# Mutating a nanobody against a DUF2188 domain-containing protein

Target, a DUF2188 domain-containing protein: MARKRYDVVYKLSVWTVTHAGSTVSTHSTKQYAIDAGVALAKANQPSQLIIHRSDGTIEDERTYGNDPFPPRG

Starting nanobody, numbered sequentially along the chain: EVQLVESGGGLVQAGGSLRLFCAASGFTVSDYIIAWLRQAPGKRREWVALITRGGQTFYAKSVKDRFTISRDNAKNTVSLQMNSLKPEDTAIYFCAKFGSDSRSGDDSWGQGTQVTVSS

The two are predicted to dock like this:
């Protein structure tokens, strides 16, 4: 039932992707961090991606609900 | 029409290597997130490797340092070099295209290619 949680946050002047509070990657631009966060969340469904503004407020919440690649047969 | 066609699978002894290819048509591979996923019999599909639009790569813990994802923009292909193969790597391997935005309708995947690693 629990979704895997990914966040894109601005911390200490770098854009950071976290998973369950742990840093996965850091990026020089917000768009690179968003791309990485989307990739990880979509590859690890069911999941949620929370995108934050530089001031820490939430900009966007994305839920990737169903497994898009069901087992064959 | 959007298509992804996987190839390069086969039977290989443990410790061996294989290179998988994902040929894309109907879209440009560098415009999307491309991933390799795999599914072994009786198991859930799991993520293996991915490459972002910007070329950044990520790997599942179980394959890190053994597998390498690469993109060839000129051939519009993505490949997965698999070294030091283990019997637990036996699975059908799928190439998937993920859209960079939230729309799941932009996602697609191929038919898969079988990799079998004998001990």
């Amino acid at each position: 039932m629990a979704r895997k949680r990914y966040d894109v946050v601005y911390k200490l002047s770098v854009w950071t992707v976290t998973h369950a509070g742990s840093t996965v990657s850091t990026h020089s631009t917000k768009q690179y961090a968003i791309d990485a966060g989307v990739a990880l969340a979509k590859a690890n469904q069911p999941s949620q991606l929370i995108i934050h503004r530089s001031d820490g407020t939430i900009e966007d919440e994305r839920t990737y609900g169903n497994d898009p690649f069901p087992p064959r047969g | 029409e959007v298509q992804l066609v996987e190839s390069g699978g086969g039977l290989v002894q443990a410790g061996g290597s294989l290179r998988l290819f994902c040929a894309a048509s109907g879209f440009t591979v560098s415009d999307y997130i491309i991933a390799w996923l795999r599914q072994a019999p009786g198991k859930r599909r799991e993520w293996v490797a991915l490459i972002t639009r910007g070329g950044q790569t990520f790997y599942a813990k179980s394959v890190k340092d053994r597998f390498t994802i690469s993109r060839d923009n000129a051939k519009n292909t993505v490949s997965l070099q698999m070294n030091s193969l283990k019997p637990e790597d036996t699975a059908i391997y799928f190439c998937a295209k993920f859209g960079s935005d939230s729309r799941s309708g932009d996602d697609s995947w191929g038919q898969g290619t079988q990799v079998t690693v004998s001990s």

Every structure here, and every verdict on whether a mutation helps or harms binding, is computed rather than measured.

## Round 1

Does Phe58→Ser + Phe98→Val in the nanobody raise, lower or preserve binding to the target?

Result: It is predicted to lower it. In the incumbent, the best design so far, Phe58 of CDR2 rests on target Ser25, Ala36 and Leu40, and Phe98 of CDR3 on target Lys42, Ala43 and Phe69. The variant cannot be placed reliably, perhaps because two small side chains cover too little of this surface. The starting design stays.

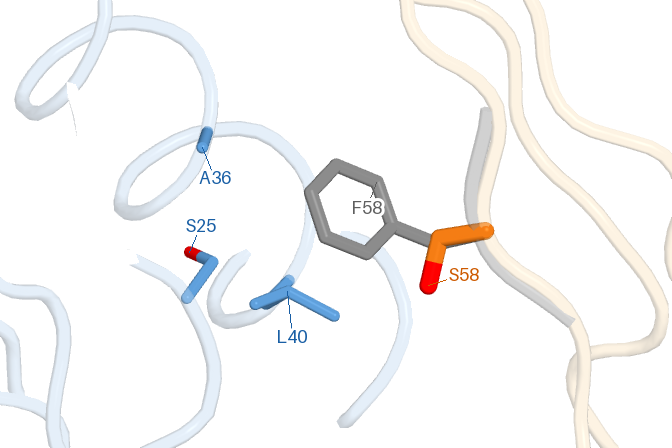
Phe58→Ser, overlaid on the earlier pose near target Ser25, Ala36 and Leu40, with the old side chain gray, the new one orange and target residues blue. Dashes in these pictures mark polar contacts in a single prediction; a bond that most other predictions lack is treated as absent in the text.

## Round 2

Is the Arg53→Val + Ser102→Gln variant expected to keep, gain or lose binding?

Result: It is expected to keep it. Valine in CDR2 gives up the salt bridge to target Asp35, while glutamine in CDR3 settles against target Arg62 and Tyr64, which serine only grazed. Binder Phe58 also trades target Leu40 for His27. The gains and losses may cancel, or each may matter little. Neither mutation is carried forward.

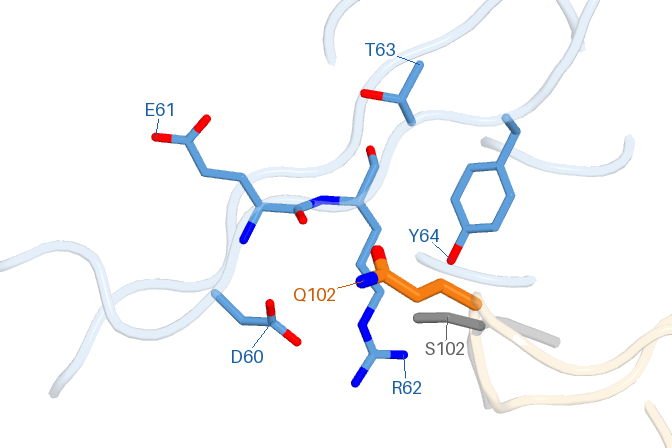
Ser102→Gln beside the target stretch from Asp60 to Tyr64.

## Round 3

Is Phe98→His + Asp101→Gln affinity-enhancing, affinity-reducing or affinity-neutral?

Result: Affinity-reducing, by prediction. Both original CDR3 residues engage target Lys42, Phe98 by packing and Asp101 through a backbone hydrogen bond. The variant's position is too uncertain to show what replaces these contacts, though histidine's smaller, more polar ring may suit the site less well. The incumbent stands.

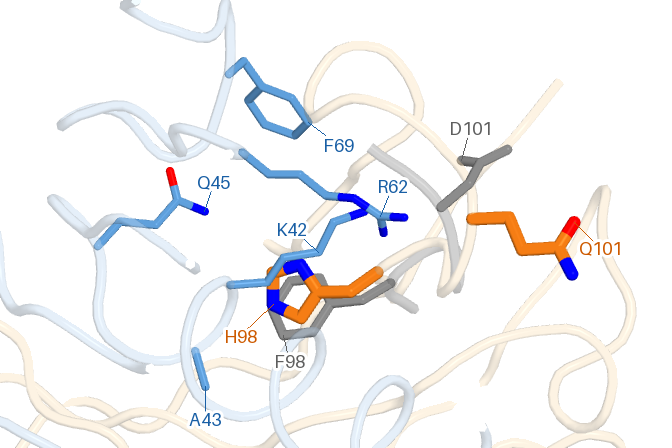
Phe98→His + Asp101→Gln with target Lys42, Ala43, Arg62 and Phe69.

## Round 4

What does Leu50→Trp + Phe98→Glu do to binding: raise, lower or preserve it?

Result: It lowers predicted binding. Leu50 of CDR2 lies against Ala39 and Leu40 on the target helix, where tryptophan may be too bulky. Glutamate, meanwhile, puts a charge where Phe98 made nonpolar contacts. No dependable arrangement emerges to separate these explanations, and both mutations are dropped.

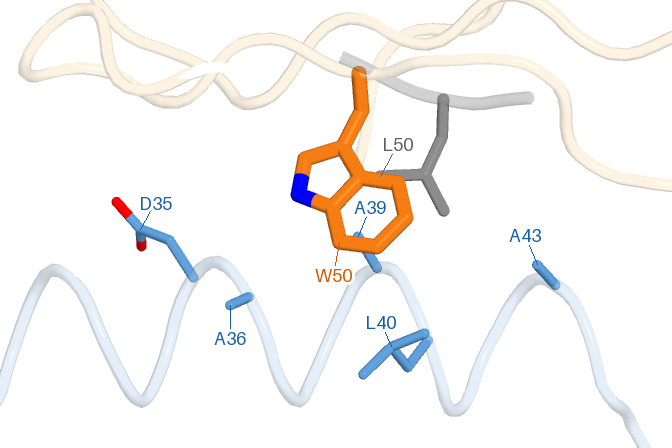
Leu50→Trp with target Asp35, Ala36, Ala39, Leu40 and Ala43.

## Round 5

Should we expect Ile33→Val + Arg53→Pro to keep, gain or lose binding?

Result: Expect it to lose binding. Valine shortens the CDR1 side chain that touches target Val38 and Ala39. Proline cannot form arginine's salt bridge to target Asp35, and it restricts the CDR2 backbone. Losing that bridge was tolerated in round 2, so loop strain or thinner packing seems likelier, but the variant's placement is uncertain. The incumbent remains.

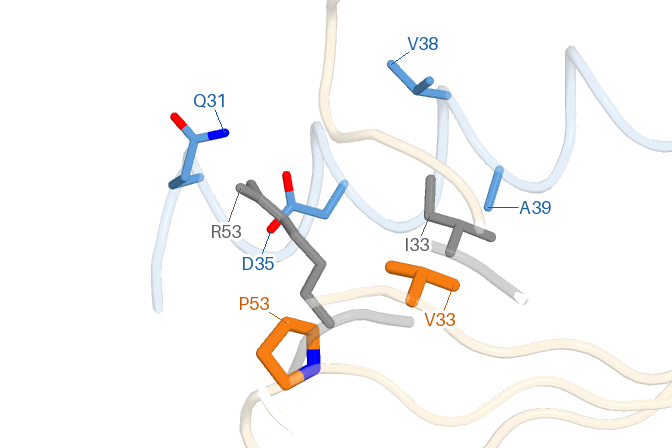
Ile33→Val + Arg53→Pro with target Gln31, Asp35, Val38 and Ala39.

## Round 6

Which describes Phe98→Thr + Asp101→Lys: affinity-enhancing, affinity-reducing or affinity-neutral?

Result: It is computed to be affinity-reducing. Threonine removes the ring that meets target Lys42, Ala43 and Phe69. Lysine reverses the charge of a residue whose backbone bonds to target Lys42, which could bring repulsion. Without a trustworthy model of the complex, either could be responsible. Neither is kept.

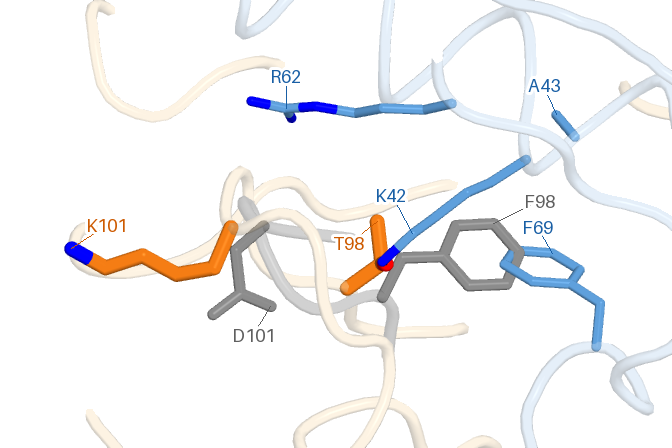
Phe98→Thr + Asp101→Lys with target Lys42, Ala43, Arg62 and Phe69.

## Round 7

Does Phe98→Trp + Asp101→Gly raise, lower or preserve binding?

Result: It is predicted to raise it. Trp98 holds on to target Lys42 and Ala43 but leaves Phe69, and binder Trp109 loses target Pro70. The backbone at binder position 101 now bonds to target Tyr64 instead of Lys42.

Given the earlier losses with valine, histidine, glutamate and threonine, position 98 appears to favor a large, hydrophobic ring, although glycine's flexibility may also contribute here. This variant becomes the incumbent.

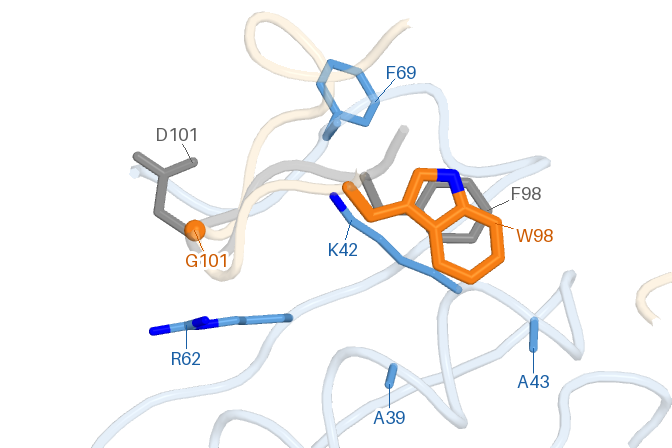
Phe98→Trp + Asp101→Gly with target Ala39, Lys42, Ala43, Arg62 and Phe69.

## Round 8

Is the Ile33→Met + Arg103→Asp variant likely to keep, gain or lose binding?

Result: The prediction is that it loses binding. Met33 retains isoleucine's contacts with target Val38 and Ala39 and adds Asp35, while binder Trp109 regains target Pro70. CDR3 residue 103 only brushes target Lys42, before and after. These contacts do not explain the loss. The incumbent is unchanged.

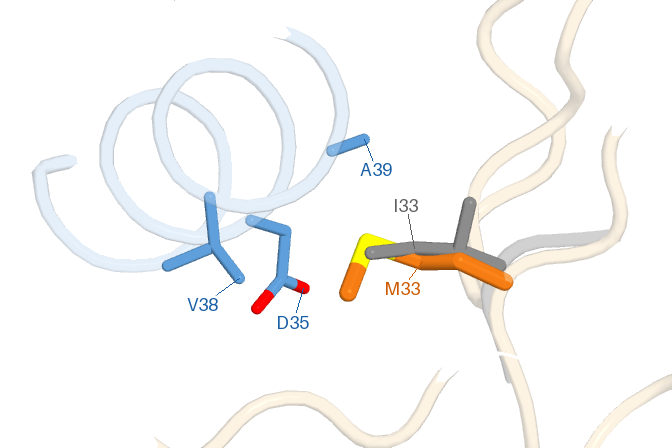
Ile33→Met with target Asp35, Val38 and Ala39.

## Round 9

How should Thr52→Ile + Gln56→Phe be classed: as enhancing, reducing or neutral for affinity?

Result: As strongly enhancing, in the prediction. In CDR2, Thr52 touches only target Asp35, whereas Ile52 spans Tyr32, Asp35 and Ala36. Phe56 exchanges glutamine's hydrogen bond to target His27 for packing against Ser25 and His27, and binder Arg53 picks up target Gln31. Broader nonpolar coverage of the helix and neighboring strand plausibly explains the gain, though the credit cannot be divided. Both mutations join the incumbent.

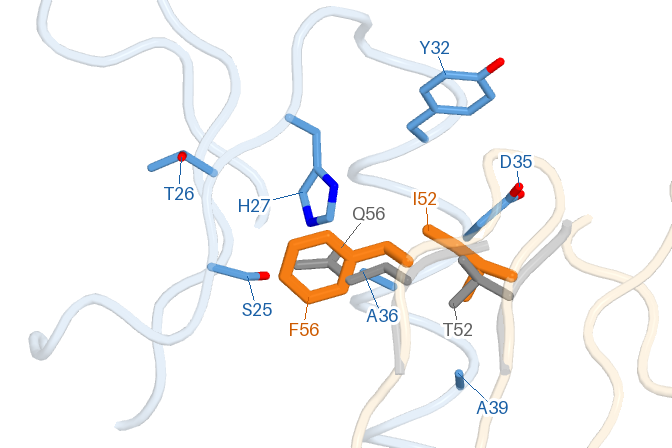
Thr52→Ile + Gln56→Phe with target Ser25, His27, Tyr32, Asp35 and Ala36.

## Round 10

Is binding raised, lowered or preserved by Phe58→Leu + Asp107→Arg?

Result: Predicted binding is greatly lowered. Leu58 keeps target Leu40 but no longer reaches Ser25 or Ala36. In CDR3, Arg107 replaces a salt bridge to target Lys42 with a hydrogen bond to the backbone of target Pro68. Binder Leu50 also loses target Ala43. Reduced packing and the broken charge pair could both be costly, and the variant is set aside.

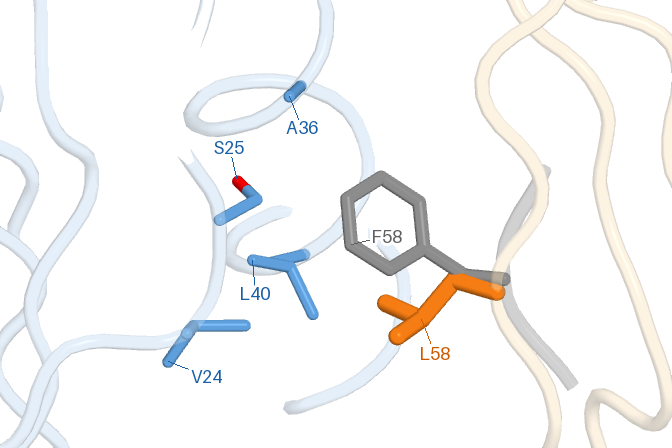
Phe58→Leu with target Val24, Ser25, Ala36 and Leu40.

## Round 11

Would the Gly99→Tyr + Gly105→His variant keep, gain or lose binding?

Result: It is expected to keep it. CDR3 residue 99 bonds to target Lys42 through its backbone, which tyrosine does just as glycine did. Binder residue 105 has no lasting target contact in either form. The added rings seem to find nothing useful to hold, and the incumbent keeps its glycines.

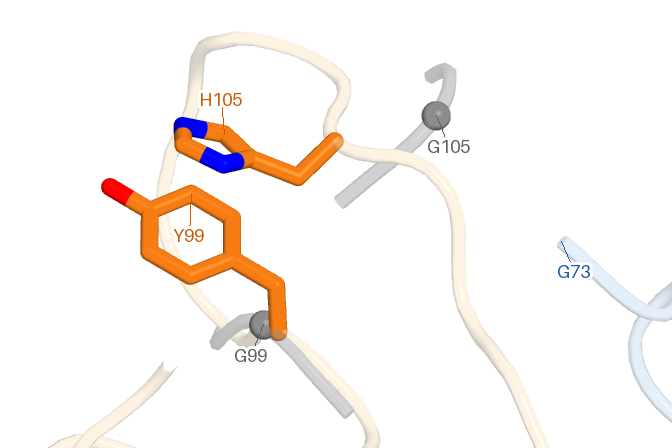
Gly99→Tyr + Gly105→His with target Gly73.

## Round 12

Does Arg53→Leu + Phe58→Trp count as affinity-enhancing, affinity-reducing or affinity-neutral?

Result: Sharply affinity-reducing, as modelled. Leu53 touches target Asp35 without a salt bridge and loses Gln31. Trp58 keeps target Ala36 and Leu40 but swaps Ser25 for His27. Binder Phe56 also loses target Ser25, and binder Gly99 its bond to target Lys42. Since valine was tolerated at position 53 in an earlier background, the larger ring may be what unsettles the interface. Neither mutation is retained.

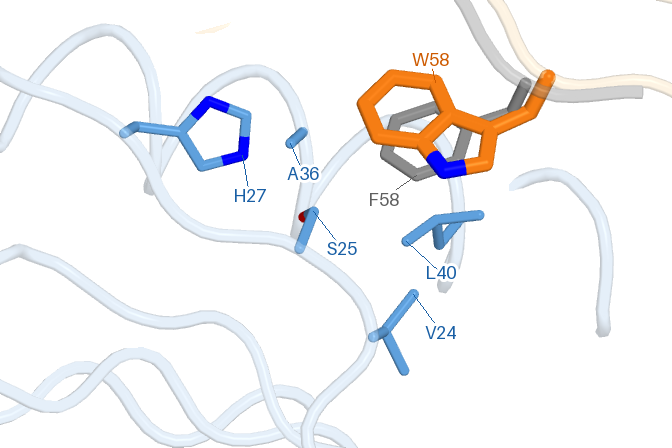
Phe58→Trp with target Val24, Ser25, His27, Ala36 and Leu40.

## Round 13

Will Ile33→Tyr + Leu50→Tyr raise, lower or preserve binding?

Result: It lowers computed binding by a wide margin. Binder Ile33 sits against target Asp35, Val38 and Ala39, and binder Leu50 against target Ala39, Leu40 and Ala43. Two long, rigid tyrosines may not fit so close to the helix, although the variant yields no reliable geometry to confirm this. The incumbent holds.

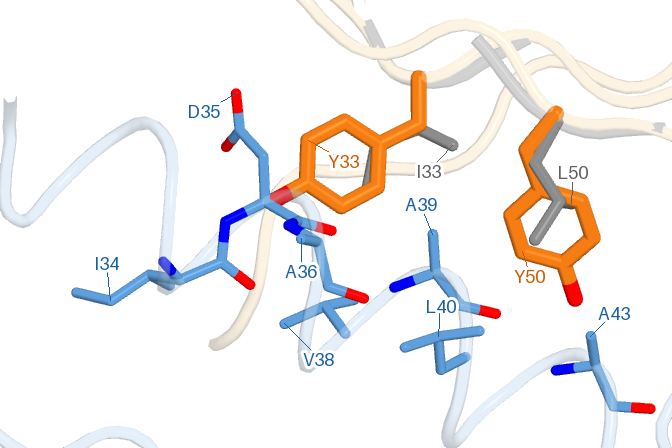
Ile33→Tyr + Leu50→Tyr, overlaid on the earlier pose near target Asp35, Val38, Ala39, Leu40 and Ala43.

## Round 14

Is Phe56→Glu + Gly101→Asp expected to keep, gain or lose binding?

Result: It is expected to lose a great deal. Glu56 hydrogen-bonds to target His27 in place of the ring's packing on Ser25 and His27. Binder residue 101 stays marginal, skimming target Gln31 instead of Arg62. Binder Phe94 gains target Phe69, but binder Leu50 and Phe58 lose target Ala43 and Leu40, respectively. Together with round 9, this suggests that a ring serves position 56 better than a polar group. Both mutations are discarded.

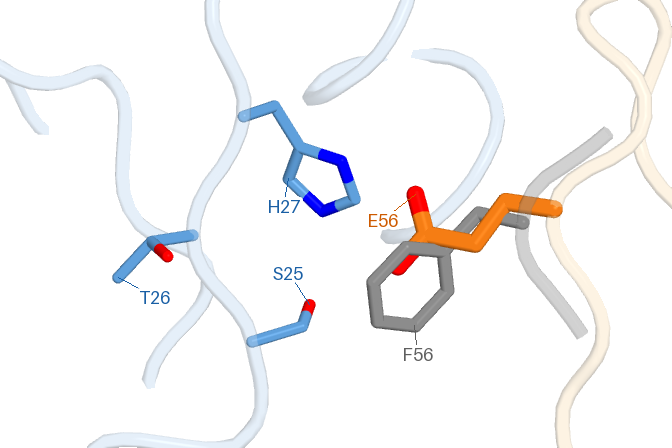
Phe56→Glu with target Ser25, Thr26 and His27.

## Round 15

Where does Gly99→Ser + Gly105→Asp fall: affinity-enhancing, affinity-reducing or affinity-neutral?

Result: It is predicted to be affinity-neutral. Ser99 preserves the backbone hydrogen bond to target Lys42, and Asp105, like glycine, finds no stable partner on the target. As in round 11, side chains at these positions appear to matter little. The incumbent carries on unaltered.

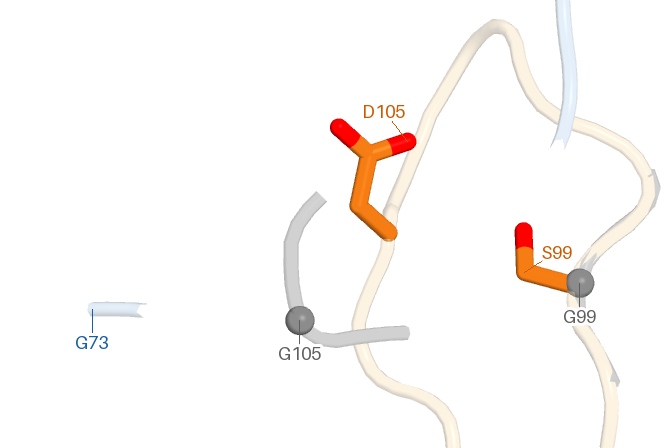
Gly99→Ser + Gly105→Asp with target Gly73.

## Round 16

Does binding rise, fall or hold with Ile52→Phe + Ser100→Tyr?

Result: Modelled binding falls steeply. Phe52 keeps target Asp35 and Ala36 but loses Tyr32. In CDR3, Tyr100 retains the backbone bond to target Arg62 and adds packing on Val38, yet forfeits serine's hydrogen bond to Asp35. Binder Phe56 shifts from target Ser25 to Tyr32, and binder Arg53 leaves target Gln31. Two added rings may overcrowd the area around target Asp35. Neither is adopted.

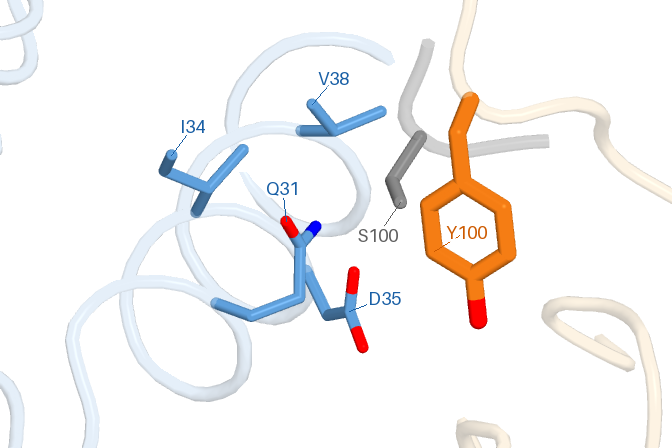
Ser100→Tyr with target Gln31, Ile34, Asp35 and Val38.

## Round 17

Is Gly54→Ser + Ser102→Pro affinity-enhancing, affinity-reducing or affinity-neutral?

Result: Affinity-enhancing, by prediction. Two glancing contacts become firmer: Ser54 of CDR2 leans on target Tyr32, and Pro102 of CDR3 on target Arg62. Binder Arg53 loses target Gln31, and binder Trp109 loses target Phe69. Gln102 also reached target Arg62 in round 2 without a net gain, so stiffer loops may matter alongside the packing. The pair enters the incumbent.

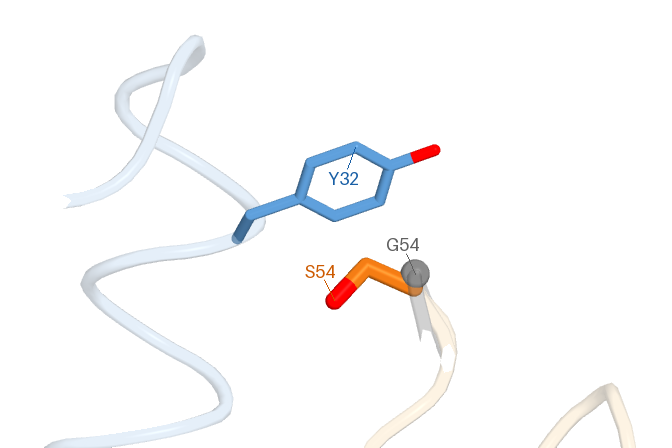
Gly54→Ser with target Tyr32.

## What does this target want from a binder?

The best design comes from round 17 and is predicted to bind far better than the start. It carries Thr52→Ile + Gly54→Ser + Gln56→Phe + Phe98→Trp + Asp101→Gly + Ser102→Pro.

Final sequence: EVQLVESGGGLVQAGGSLRLFCAASGFTVSDYIIAWLRQAPGKRREWVALIIRSGFTFYAKSVKDRFTISRDNAKNTVSLQMNSLKPEDTAIYFCAKWGSGPRSGDDSWGQGTQVTVSS

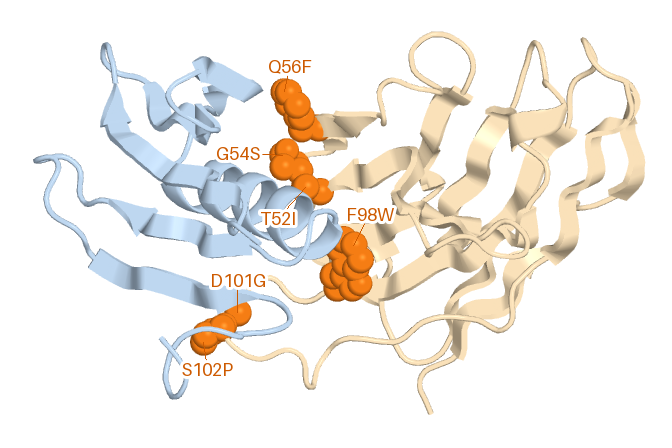
The whole final complex, with the target pale blue, the binder pale orange and the side chains that differ from the start as orange spheres.

The predictions favor a closely fitted hydrophobic surface over the target helix from Tyr32 to Ala43 and the strand bearing Ser25 and His27. On the binder, that means aliphatic side chains at 33, 50 and 52, phenylalanines at 56 and 58, and a large aromatic at 98. Framework Trp47, never varied, adds contacts with target Ala43 and Asn44, while compact Ser54 and Pro102 meet target Tyr32 and Arg62.

Polar contacts surround this patch. Target Lys42 pairs with binder Asp107 and the backbone of Gly99, and target Asp35 with binder Ser100 and Arg53, although that last salt bridge appears dispensable in one variant. Binder positions 99 and 105 tolerate the changes tried.

Because mutations come in pairs, preferences at single positions remain inferences. With that caution, the predictions favor avoiding small or polar residues at binder position 98, glutamate at 56, either shrinking or enlarging Phe58, a positive charge at 107, and bulky rings at 33, 50, 52 or 100.